A binder facing a helical surface must cover exposed nonpolar side chains without burying the polar groups between them unpaired. That was the problem posed by this Hpt domain-containing protein from Desulfovibrionaceae, where leucine, alanine and methionine lay among asparagine and glutamine amides.

Target sequence: MTSAPILDTAFGLRCVAGNEMLYRKLLAKFMTQQGNVVAAVQQALNEGDAGQAHALIHTLKGVSASLGLIRLSETARDMDARFKAGGDMTPLLPRLAEHLNETLQRVAVFLRPEA

Starting nanobody sequence: QVQLVESGGGLVQAGGSLRLSCAVSGRTFFVFSVGWFRQAPGKEREFVAGINWILGTTYVADSAKGRFTISRDNAKNSVYLQMDSLKPEDTALYYCAASPQFLTTRSEFRVNYNYWGQGTQVTVSS

All structures and effects on binding were computed predictions, presumably reasonable but never measured. Numbering ran sequentially along each chain, not by an antibody scheme. Every edit was made in the binder, on the best design so far, called the baseline.

Initially, the binder's CDR1 loop rested F29 on target P94, A97 and E98, F30 on target P94 and A97, and F32 on target L100, N101 and L104. The backbones of binder F29 and V31 hydrogen-bonded to target N101. In CDR2, I54 met target L104 and Q105. In CDR3, F102 covered target M31, G35 and L104, while its backbone bonded to target N36.

The first mutant changed CDR1: R to K at position 27, T to I at 28, and F to L at both 30 and 32. Its predicted affinity decreased, and it could not be placed reliably on the target. Leucine kept the hydrophobicity but gave up the broad ring faces that had met target A97 and L104, one possible cause among these edits.

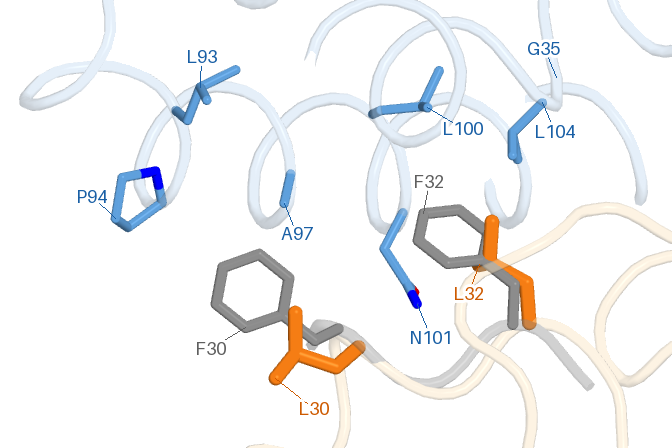
F to L at binder positions 30 and 32, with old side chains gray, new ones orange, and target residues, including P94, A97 and L104, blue. Dashes in these pictures mark polar contacts in a single prediction; the text follows the consensus of the predictions, so the two can differ.

For F to Y at position 29, F to D at 32, P to T at 100 and F to I at 102, the computed verdict was strongly unfavorable. No dependable binding geometry emerged. Aspartate may have been costly to bury beside target L100 and L104, but the rings at binder positions 29 and 102 had changed too.

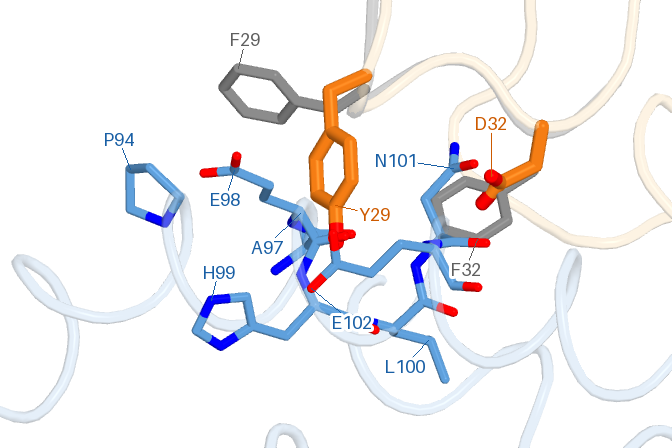
F to Y at 29 and F to D at 32, overlaid on the baseline pose near target P94, E98 and L100.

With F to V at position 29 and F to A at 32, the binder was predicted to hold the target far less firmly. Its placement was uncertain. Both edits shrank CDR1 side chains, plausibly leaving too little surface against the target helix from P94 to L104.

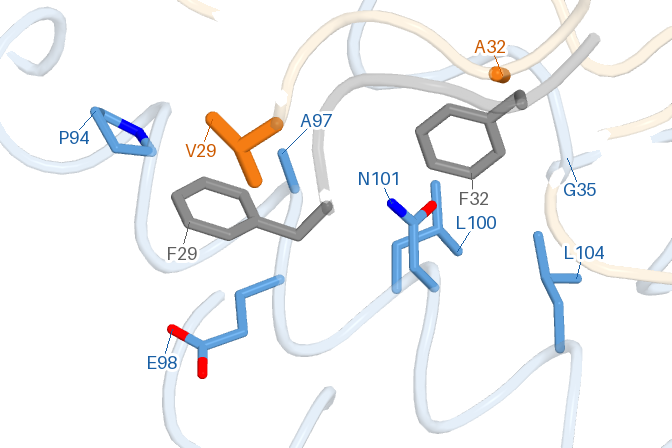
F to V at 29 and F to A at 32, beside target P94, A97 and L104.

The mutant carrying F to M at position 30 and F to A at 32 outperformed the baseline in predicted binding and replaced it. The binder shifted: flexible M30 lay against target Q42 instead of P94 and A97, while A32 made no lasting contact. Binder R27 gained a hydrogen bond to target Q42, binder F29 traded target E98 for L93, and binder I54 reached target N101. Binder V31 lost its backbone bond, but binder R72 also escaped the like charge of target R112. Since alanine at 32 had also appeared in the previous mutant, its effect apparently depended on its neighbors.

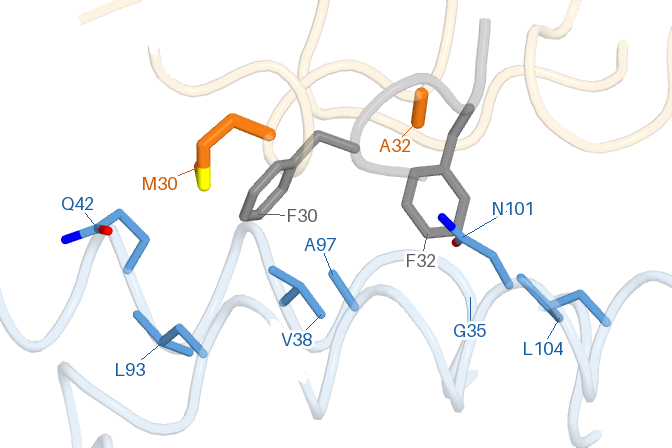
F to M at 30 and F to A at 32, near target Q42, L93 and L104.

After M to S at position 30, Q to L at 101, R to P at 110 and N to G at 112, the binder showed a large loss in modelled affinity. No trustworthy complex was found. Serine may have been too short to reach target Q42. Binder positions 110 and 112 had made no stable contact, but proline and glycine could have reshaped CDR3.

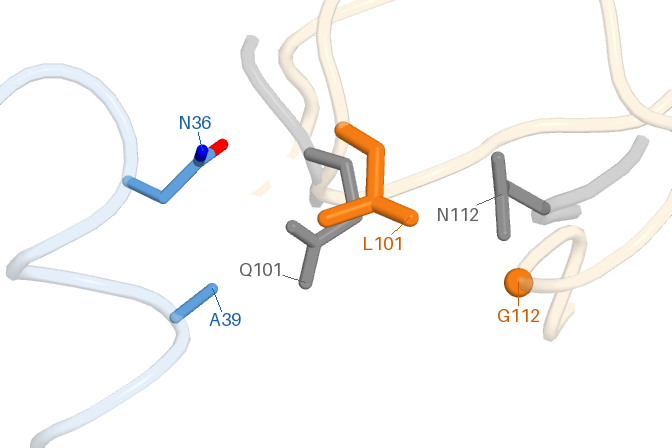
Q to L at 101 and N to G at 112, overlaid on the baseline pose with target N36 and A39.

Changing M to Y at position 30 and Q to A at 101 left the predicted hold much looser. The binder's position was unresolved. A rigid ring may have fitted poorly where methionine had met target Q42, while alanine removed a CDR3 amide that had only grazed target N36 and A39.

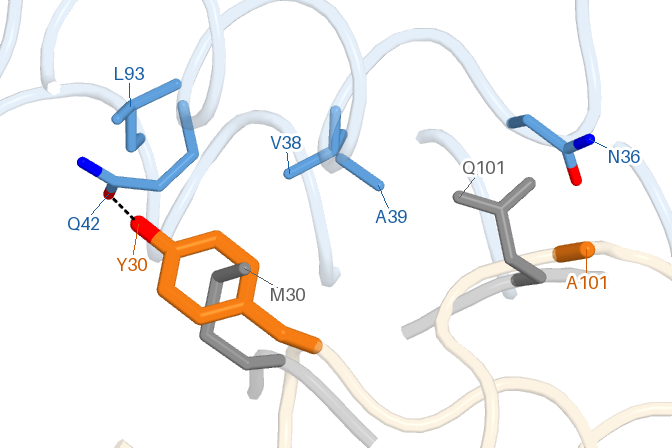
M to Y at 30 and Q to A at 101, near target N36, A39 and Q42.

The next mutant took A to F at position 32 and V to G at 111, and its predicted affinity decreased. The restored ring covered target L100, N101 and L104, and the binder moved so that its F29 and V31 backbones bonded to target N101. In exchange, binder R27 and M30 lost target Q42, and binder F29 left target L93 for E98. Position 111 in CDR3 had no persistent contact before or after. The exchange apparently cost more than it returned, and the baseline kept M30 and A32.

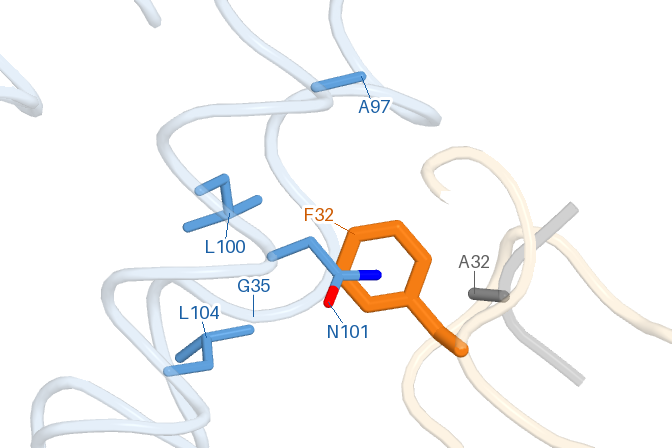
A to F at 32, beside target L100, N101 and L104.

For M to Y at position 30, A to F at 32, Q to A at 101 and V to G at 111 together, the computed verdict was strongly favorable, and this mutant became the baseline. Binder F32 again covered target L100, N101 and L104, with the CDR1 backbone bonded to target N101. Binder R27 again lost target Q42, but now binder Y30 settled on target V38 and A97. Binder A101 only brushed target N36 and A39, and contacts offered no explanation for any effect of G111.

These were exactly the edits of the two preceding mutants, each of which had fallen short. A reasonable inference was that F32 favored an orientation in which tyrosine could reach nonpolar surface, although no single edit could take the credit.

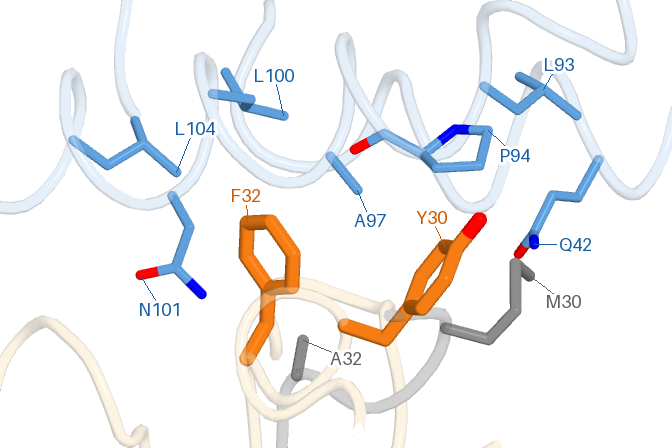
M to Y at 30 and A to F at 32, near target Q42, A97 and L104.

With F to T at position 29, I to T at 54, P to W at 100 and F to Y at 102, the binder held the target far less firmly in the prediction. It found no convincing placement. The threonines offered less nonpolar surface to target P94 and L104, and tryptophan may have crowded target V38 and A39, which proline had just skimmed.

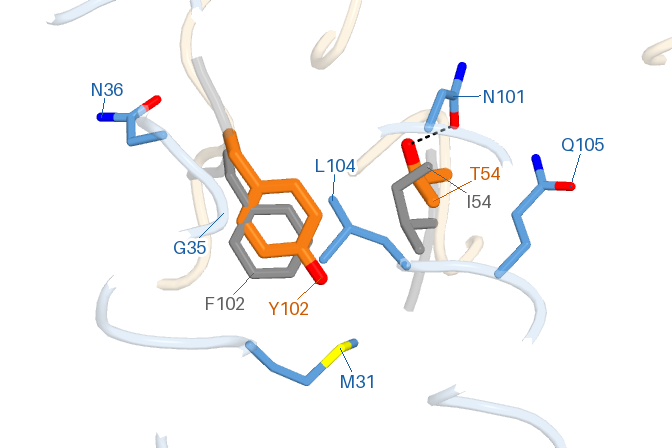
F to Y at 102 and I to T at 54, near target M31, G35 and L104.

The mutant carrying F to W at position 32 and L to I at 55 fell far below the baseline in modelled binding. Its contacts could not be assigned. The larger indole may have overfilled the space beside target L100 and L104, though the CDR2 edit, at the fringe near target M31 and A108, could also have mattered.

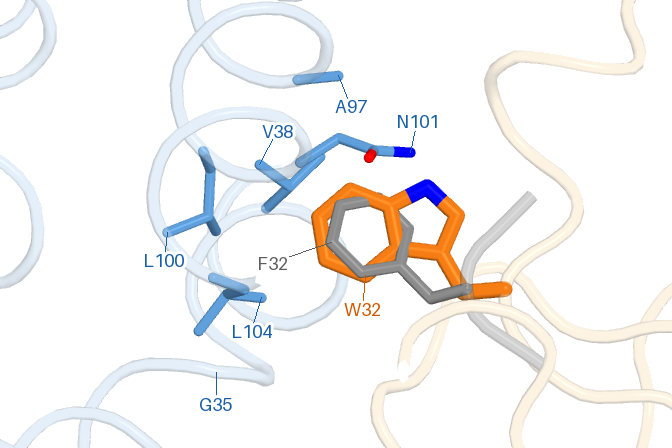
F to W at 32, among target V38, L100 and L104.

After T to Q at position 28, I to T at 54, and F to Y at both 32 and 102, predicted affinity showed a large loss. No reliable arrangement emerged. Both binder rings had lain against target L104, where added hydroxyls might have been buried without partners.

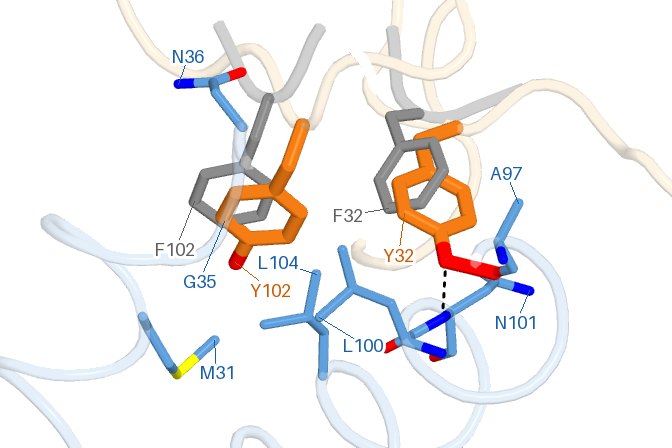
F to Y at 32 and 102, near target M31, L100 and L104.

Changing R to Y at position 27, T to D at 28, I to R at 54 and F to A at 102 left the expected hold much looser. The geometry was uncertain, but plausible costs included a charge beside target L104 and the loss of the ring over target M31 and G35.

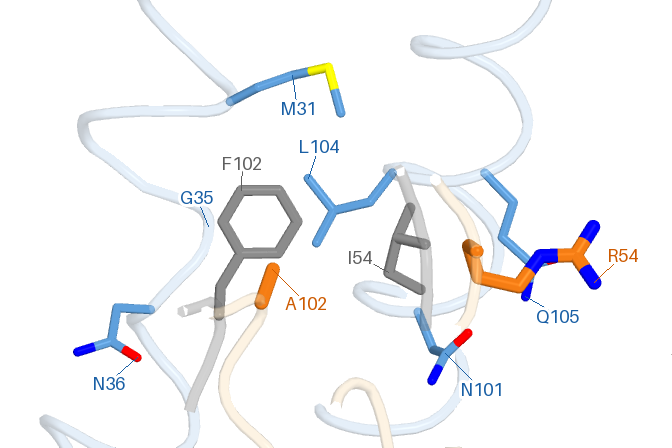
F to A at 102 and I to R at 54, overlaid on the baseline pose near target M31, L104 and Q105.

Another mutant took A to D at position 101 and F to H at 102, and its computed affinity decreased sharply. It could not be positioned with confidence. Histidine kept a ring, but a smaller, more polar one, perhaps ill suited to target M31 and L104; aspartate added a charge at the interface edge.

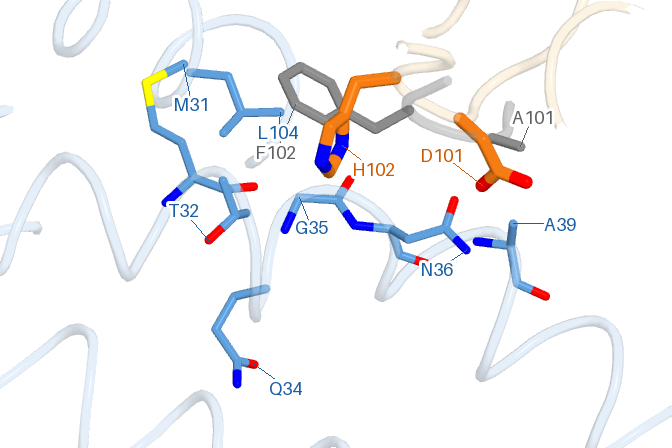
F to H at 102 and A to D at 101, overlaid on the baseline pose near target M31, N36 and A39.

For V to S at position 31 and I to S at 54, the predicted verdict was strongly unfavorable. No clear binding mode remained. Serine could in principle have kept V31's backbone bond to target N101, so altered loop shape or lost packing on target L104 and Q105 seemed likelier causes.

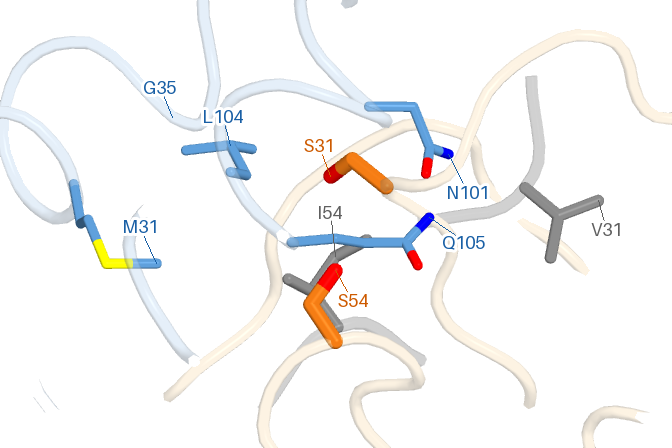
I to S at 54 and V to S at 31, overlaid on the baseline pose near target N101, L104 and Q105.

With F to T at position 29 and F to L at 102, the binder was expected to hold the target far less firmly. Its orientation was undetermined. Threonine probably covered less of target P94 and A97, and branched leucine may have matched the flat surface at target G35 less well than a ring.

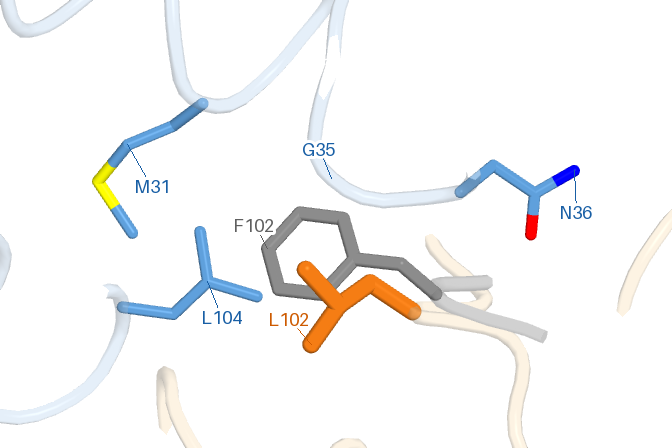
F to L at 102, overlaid on the baseline pose near target M31, G35 and L104.

The best design overall was the eighth mutant, predicted to bind far better than the start. Its net edits were F to Y at position 30, Q to A at 101 and V to G at 111.

Final sequence: QVQLVESGGGLVQAGGSLRLSCAVSGRTFYVFSVGWFRQAPGKEREFVAGINWILGTTYVADSAKGRFTISRDNAKNSVYLQMDSLKPEDTALYYCAASPAFLTTRSEFRGNYNYWGQGTQVTVSS

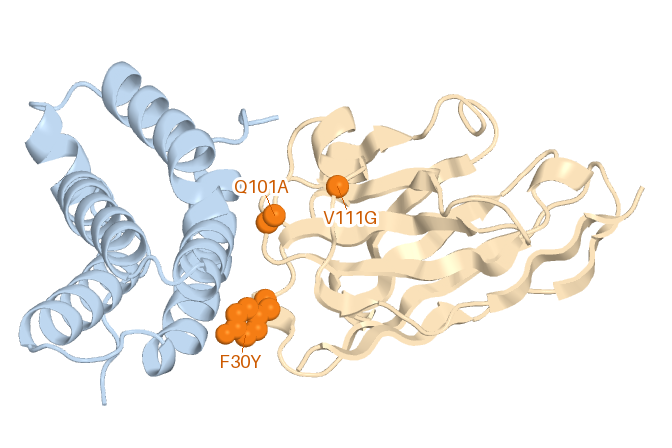
The final complex, with the target pale blue, the binder pale orange, and side chains differing from the start as orange spheres.

For this target, the predictions favored a hydrophobic cluster of binder F32, I54 and F102 around target L104, with binder F29 over target P94, A97 and E98. The target's amides were met by backbone: N101 by binder positions 29 and 31, and N36 by binder position 102. Binder Y30 on target V38 and A97 was favored in the company of F32, A101 and G111, while alanine at 32 was tolerated alongside M30 in a shifted pose.

The predictions argued against shrinking the cluster, adding polarity or charge to it, or enlarging F32. Every mutant that replaced binder F29, I54 or F102 was computed to bind far worse, although each carried other edits as well.